Side-chain preferences of a minibinder against a CBS domain-containing protein

An isoleucine stood out on the surface of the target, a CBS domain-containing protein from an Actinomycetes bacterium, because two different helices of the starting binder converged on it. The binder was a helical miniprotein of 89 residues. All structures and binding effects described here were model predictions, and experiments might show something different.

Target sequence: MTKLLAKDIMTKKVITINKNATLAKLSELLIKNRISGVPVVDENGALAGIITEADIIVKECNLPLPLSFSYTFLEKFESYTKSTKEYFKTSVEEIMSTDLKVATENMPINKVVNIMINNAINRLPVLDNDNKLAGIISRADIIKFMIAENKKK

Starting binder sequence: DSDDEEALEEIEELVENFVEILYGFKEYAKENDDDDDKNVFIFLYLIYRKKIEKPSKKIDKENEEKKEEAKELLELMDKVFYQVLEKMQ

Here is the predicted structure of the unmutated complex.
Amino acid sequence: MTKLLAKDIMTKKVITINKNATLAKLSELLIKNRISGVPVVDENGALAGIITEADIIVKECNLPLPLSFSYTFLEKFESYTKSTKEYFKTSVEEIMSTDLKVATENMPINKVVNIMINNAINRLPVLDNDNKLAGIISRADIIKFMIAENKKK
Amino acid sequence: DSDDEEALEEIEELVENFVEILYGFKEYAKENDDDDDKNVFIFLYLIYRKKIEKPSKKIDKENEEKKEEAKELLELMDKVFYQVLEKMQ
């Protein structure tokens, strides 16, 4: 039987960030753990949102990006550095996605996949019966599951 | 086919530009010794990783050779980034 549930493939040790944390702290967390996004929690540990690398850069996509190390880069470097450091003081709450799609622990994997595909979601939080964060499912988790299912044939 | 090669060339240019800028910024950061400079490094890396996504998606899913070449370029970019970041401690 291939009726696996969200809890069967989810990552149970969930790395999270508090909604009041800065983007500086978030970026260090993402880089340290080599992950592209995390659930955001409030002071009580309740799920408040989700934030990704894409969310960090979406508001700054109009910044003049240096194209090469050059004389022009040196002239603008102080301004670019100052702007970046100021932006990174922004709280996670101000940037995060609050239109949350979630799974439950007992949700069939097919439904999880459909939610993730239909909503273009790369990471789906999984809640337990008490609406507490129980895990997270990534595209990598889905891919690993699909590969494992092919090998069983 | 020529679209796959154009996409790969775009990725190569972005990675080369990132590496050049990263080493230039490293020299600036070394002179200033500011812990917050790490965030500028991280931001630059995230932006370039994002910019590479579009040409990466243009590569035909069945073109395994070009997909592997793109993957190798991304791995090089990541390797350089983490090497530089480690030395800023």

That isoleucine, target I31, met binder I42 and Y45 from the second helix and F81 and Y82 from the third. The second helix also laid F43 and L46 against a largely hydrophobic patch around target I56 and I57, while binder aspartates gathered near target K85. The first helix reached the target loop around P66, as well as target F73 and F77. A script chose the swaps, all of them in the binder, and each mutant was compared with the best design so far, initially the starting sequence.

The E20I/F25K/L46Y mutant was predicted to bind far less strongly than the starting design. Binder E20 had touched target S68, F25 had rested against target F77, and L46 had fitted against target E53, I56 and I57. The mutant could not be placed reliably on the target. A charge in place of an aromatic contact and a bulky ring in place of leucine were both plausible causes.

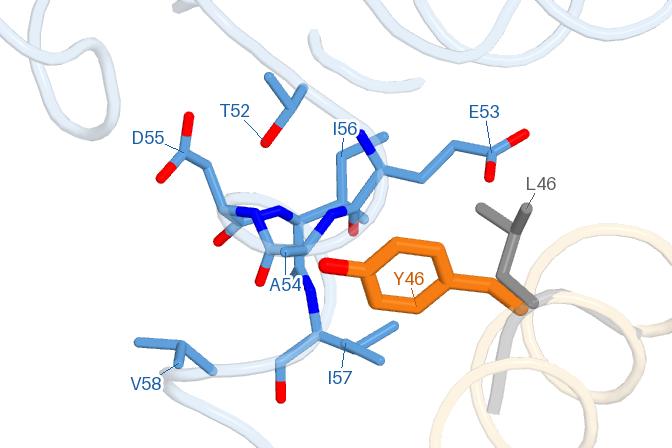
L46Y laid onto the earlier design's pose near target E53, I56 and I57, with the old side chain gray, the new one orange and target residues blue. Here and below, any dashes link polar atoms that lie close in one sampled model; some don't hold up in repeat predictions, and the text doesn't count them.

When introduced into the binder, Y28F/V40A had essentially no effect on predicted binding. Neither ring at binder position 28 engaged the target steadily. A40 gave up the valine's contacts with target T84 and K85, but the binder backbone at positions 40 and 44 now hydrogen-bonded to target Y80. The smaller side chain may have traded packing for a closer approach.

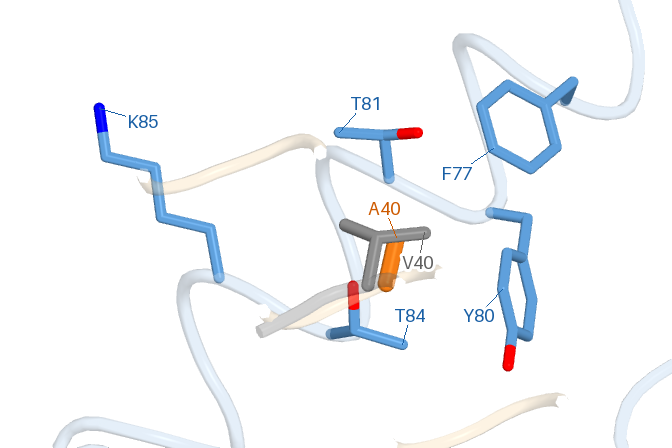
V40A beside target Y80, T81, T84 and K85.

Against the target, D34E/I47V performed on par with the starting design in the predictions. Binder E34 lost the salt bridge that aspartate had made with target K85, while V47 still reached target I57. Neither that ion pair nor the extra carbon of isoleucine appeared essential.

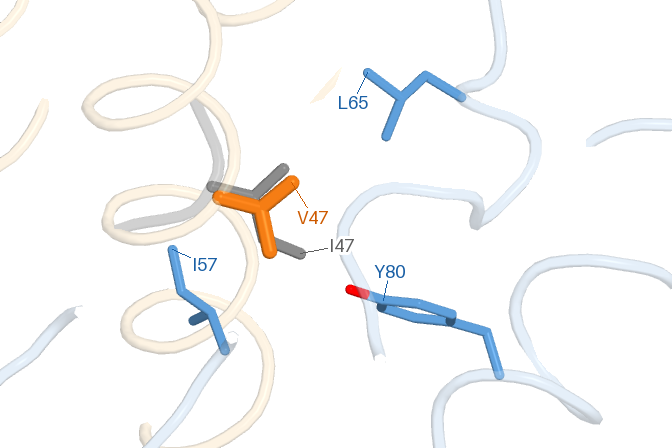
I47V with target I57, L65 and Y80.

The D37E/L46V mutant seemed, by computation, to bind far less strongly than the starting design. Binder D37 had paired with target K85, and L46 had covered target I56 and I57; the mutant had no dependable bound structure. Glutamate kept the charge, whereas valine is shorter than leucine and less suited to a helix, so L46V was the likelier cause.

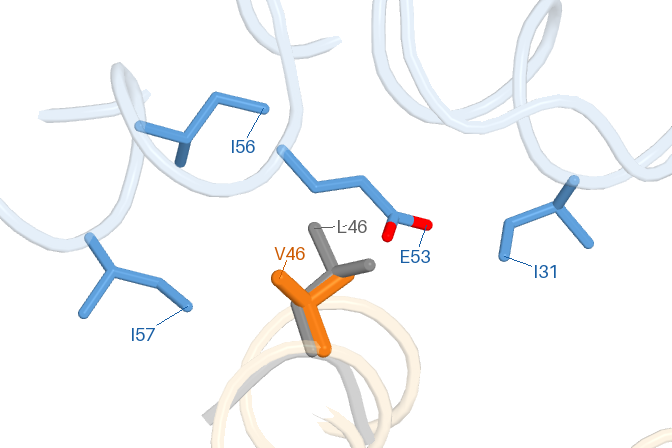
L46V with target I31, E53, I56 and I57.

Introducing E20D/F25E severely impaired predicted binding. The old contacts were with target S68 and F77, respectively, and the new arrangement was too uncertain to interpret. Like the earlier lysine, glutamate at binder position 25 put a charge where a ring had met a ring, which probably suited target F77 poorly.

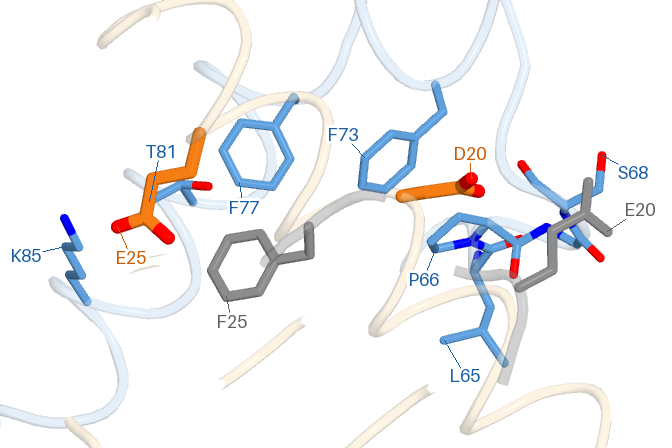
E20D/F25E laid onto the earlier design's pose, near target S68, F73 and F77.

The E20D/D36M/Y48W mutant was computed to perform on par with the starting design. Binder D20 only grazed target F69, M36 lost the aspartate's contact with target K85, and W48 leaned on target P66 where tyrosine had met L65. That E20D was tolerated here pointed to F25E as the damaging swap in the preceding mutant.

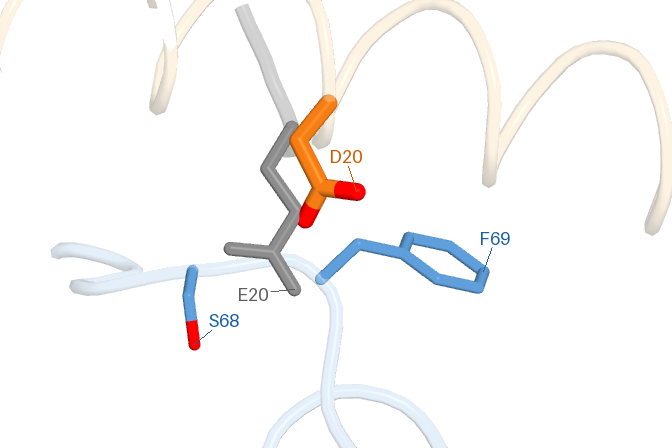
E20D beside target S68 and F69.

It seemed from the model that Y28L/N39M/L46V bound far less strongly than the starting design. Binder Y28 had lacked a steady partner, N39 had touched target A24 and F88, and L46 had met target E53, I56 and I57. No convincing complex emerged. The recurrence of L46V strengthened the suspicion that valine fitted poorly there, without clearing the other two swaps.

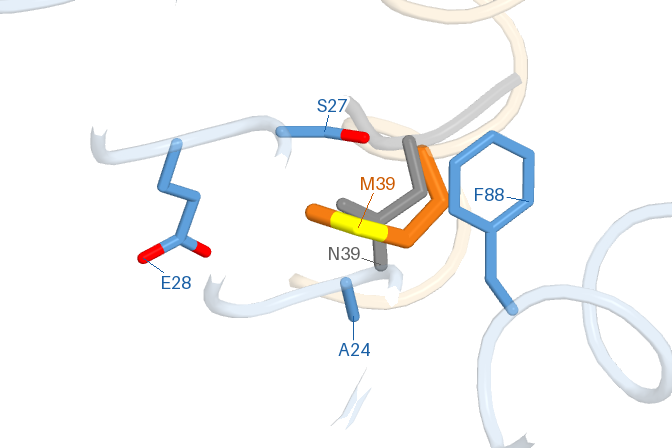
N39M with target A24, S27, E28 and F88.

When introduced together, G24A/V40A/Y48H left predicted binding about where it was. Binder A24 reached target F69 and F73, where glycine had only brushed F69, while H48 lost the tyrosine's contact with target L65. A40 again shed packing as the binder backbone gained hydrogen bonds to target Y80, so gains and losses may have balanced.

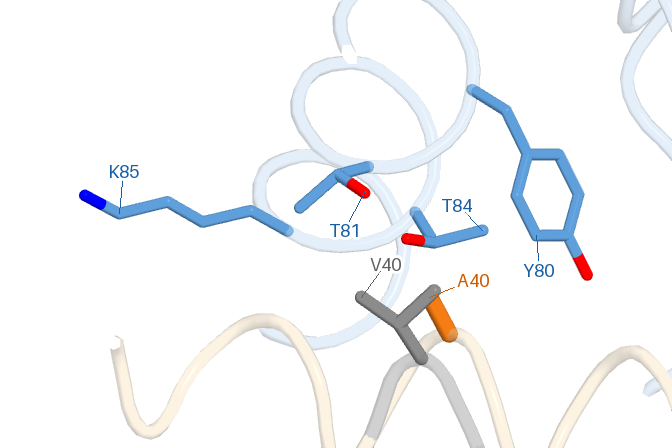
V40A with target Y80, T81, T84 and K85.

Against the target, G24E/I47M was predicted to do as well as the starting design. Binder E24 lay against target F69, and the longer M47 exchanged target I57 for C61 and L65. Both positions apparently had room for different side chains, although the new contacts brought no net benefit.

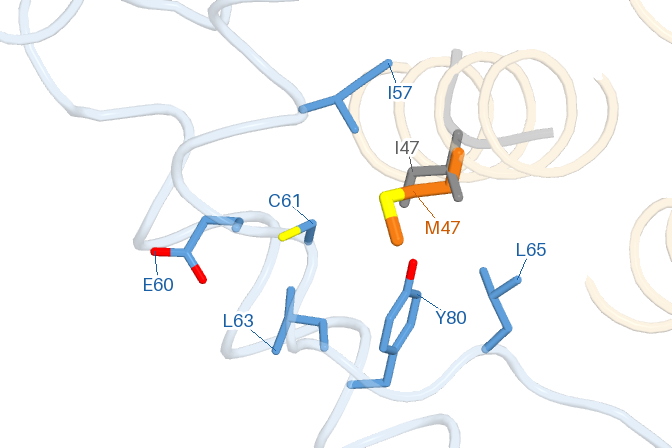
I47M among target I57, C61 and L65.

The Y45N/Y82F mutant was expected to bind far less strongly than the starting design. Both binder tyrosines had flanked target I31, and Y82 had also hydrogen-bonded to its backbone and touched target R34. The mutant's position could not be established. Asparagine offers little nonpolar surface and phenylalanine lacks the hydroxyl, so either swap might have loosened the hold on target I31.

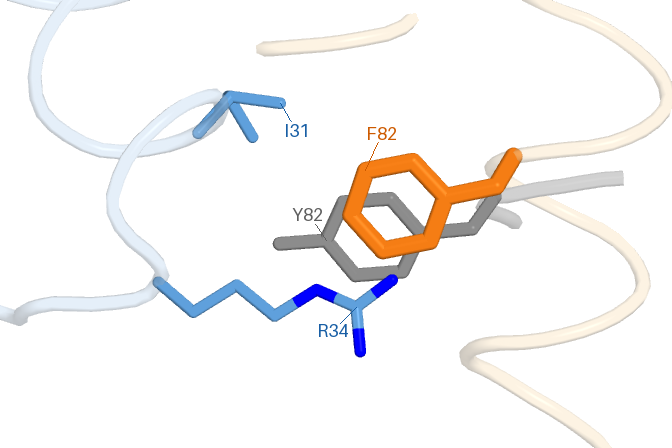
Y82F beside target I31 and R34.

Introducing D36K/I42Q/F43L impaired predicted binding. Binder K36 made no lasting contact where aspartate had met target K85, and Q42 kept target I31 but lost S27 and E28. L43 retained target T84 and F88 but no longer reached I56, I57 or E60. Leucine was probably too small to span this patch, although the other swaps may have contributed.

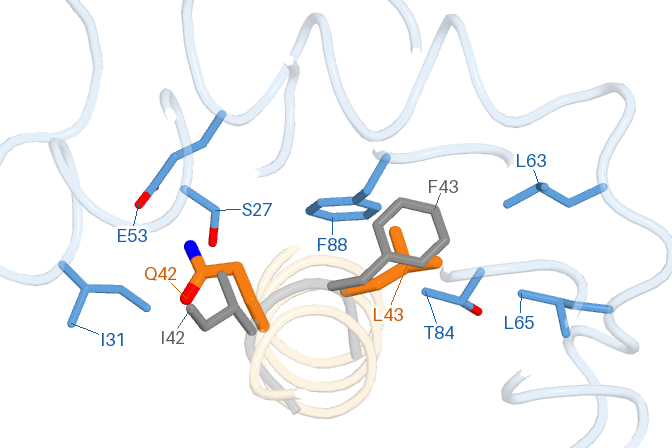
F43L and I42Q with target S27, I31, T84 and F88.

In the predictions, I42D/L85K performed far worse than the starting design. Binder I42 had been seated against target S27, E28 and I31, while L85 had only skimmed I31. The modelled complex was not trustworthy, but an aspartate between a hydrophobic side chain and the acidic target E28 would plausibly be costly. L85K added a second charge near target I31.

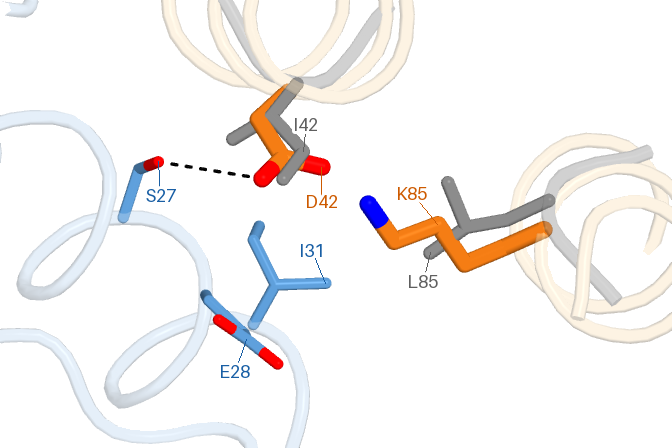
I42D and L85K near target S27, E28 and I31.

It seemed that Y28W/N39Y/V40A bound more strongly than the starting design in the model, and it became the best design so far. Binder W28 reached target F77, E78 and T81, which tyrosine had not steadily engaged. Y39 kept the asparagine's contacts with target A24 and F88 and added a hydrogen bond to target E28, which also formed a salt bridge with binder K38. A40 again accompanied backbone hydrogen bonds to target Y80. Since V40A had twice appeared in neutral mutants, the larger aromatics probably supplied the gain, though neither was tested alone. All three swaps were carried forward.

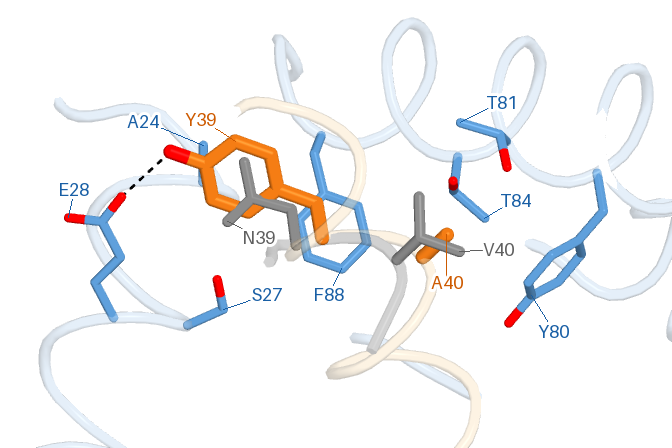
N39Y and V40A with target A24, E28, Y80, T81 and F88.

When introduced into this new background, F25L/D35Y/F43Y had no appreciable effect on predicted binding. Binder L25 preserved the contacts with target F77 and Y80, suggesting that a nonpolar side chain could serve without a ring. Position 35 stayed clear of the target. Y43 kept the phenylalanine's partners and added target I57 and a hydrogen bond to the backbone of target E60, without a net gain.

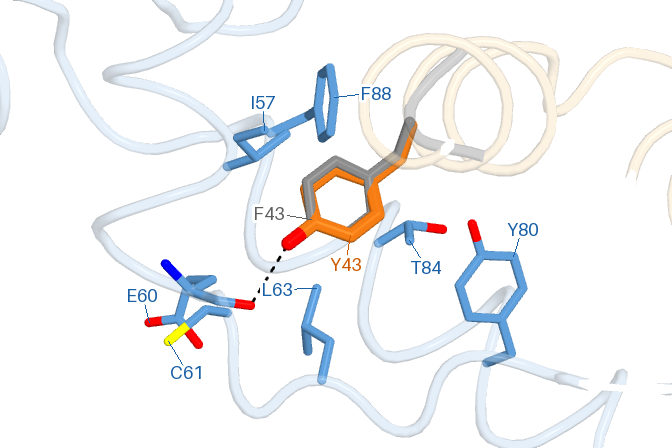
F43Y among target I57, E60, L63, Y80, T84 and F88.

Against the target, F25M/I42V/L46M was computed to perform worse than the best design so far. Binder M25 kept target F77 but exchanged Y80 for F73, V42 lost target S27, and M46 retained the leucine's partners. Binder W28 and Y39 also lost some packing. All three swaps were hydrophobic, so shape presumably mattered too, although no single cause could be identified.

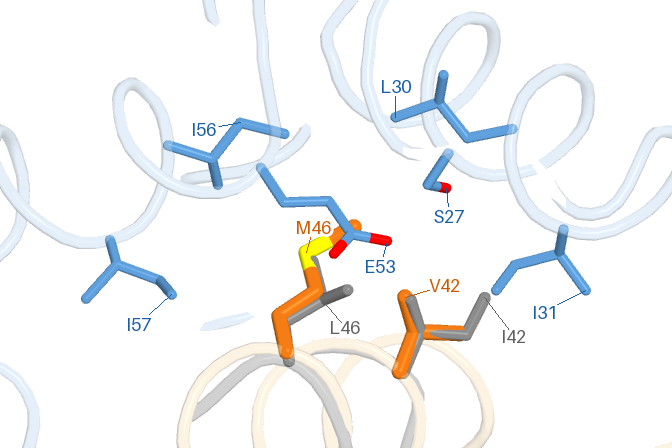
L46M and I42V with target S27, I31, E53, I56 and I57.

The F43V/Y48Q/F81L mutant was predicted to bind far less strongly than the best design so far. Binder F43 had spanned target I56, L63, Y80, T84 and F88, Y48 had been marginal, and F81 had touched target I31. No reliable binding mode was found. Given the earlier result with leucine, shrinking position 43 further was the leading explanation, with F81L a possible contributor.

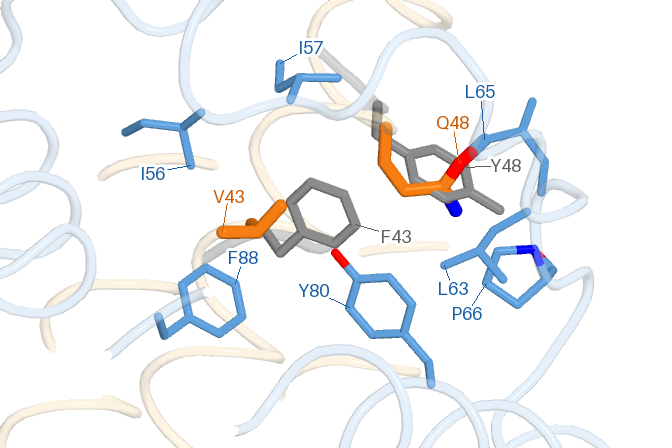
F43V and Y48Q near target I56, L63, P66, Y80 and F88.

Introducing G24V/Y82R improved predicted binding over the best design so far, and both swaps were kept. Binder V24 settled against target F69 and F77, which glycine had scarcely reached. R82 preserved the hydrogen bond to the backbone of target I31, but lay close to the like charge of target R34. A new salt bridge from binder D78 to target R34 may have offset that repulsion, and binder F43 gained contacts with target I57 and Y87. The benefit could not be divided between the two swaps.

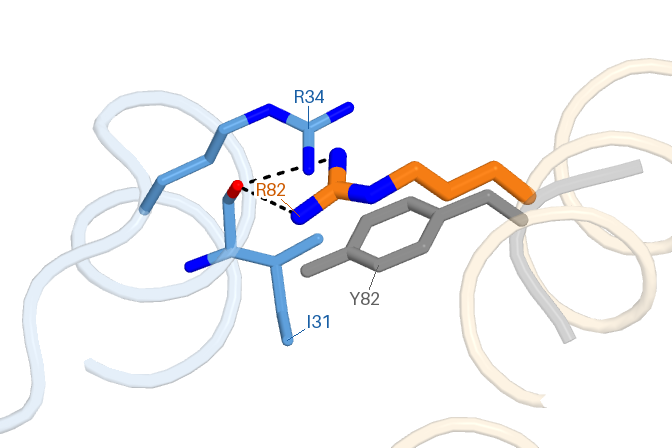
Y82R beside target I31 and R34.

The best design overall therefore carried G24V/Y28W/N39Y/V40A/Y82R. It had a confidently modelled interface and was predicted to bind far better than the starting design.

Final binder sequence: DSDDEEALEEIEELVENFVEILYVFKEWAKENDDDDDKYAFIFLYLIYRKKIEKPSKKIDKENEEKKEEAKELLELMDKVFRQVLEKMQ

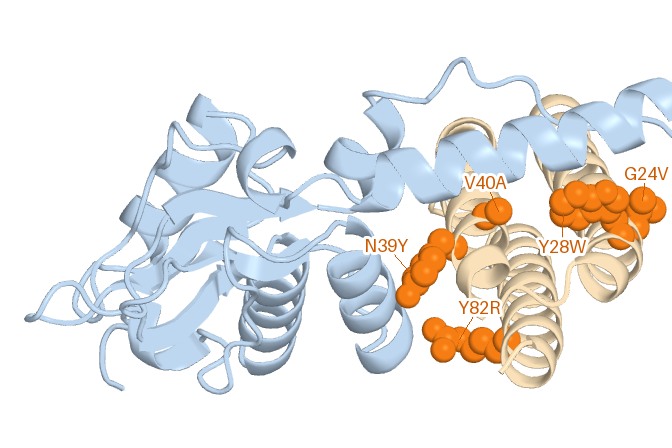
The whole final complex, with the target pale blue, the binder pale orange and the side chains that differ from the start as orange spheres.

Taken together, the predictions favored a hydrophobic second helix at the center of the interface, with the caveat that every mutant combined swaps. Binder position 43 called for phenylalanine or tyrosine to span the patch from target I56 to F88, position 46 for leucine against target I56, and position 42 for isoleucine against target I31. Keeping Y45 and F81 beside that isoleucine was favored, as was a hydrogen-bond donor at position 82 for its backbone. Toward target F77, the preferred binder residues were phenylalanine or leucine at 25, valine at 24 and tryptophan at 28. Tyrosine at 39 suited target E28 and F88, and alanine at 40 accompanied backbone hydrogen bonding to target Y80.

Binder positions 20, 34, 35, 36, 47 and 48 each accepted at least one substitution with little predicted effect. The changes to avoid, according to the predictions, were charges at 25 or 42, smaller aliphatic side chains at 43, departures from leucine at 46, and the joint loss of both tyrosines around target I31.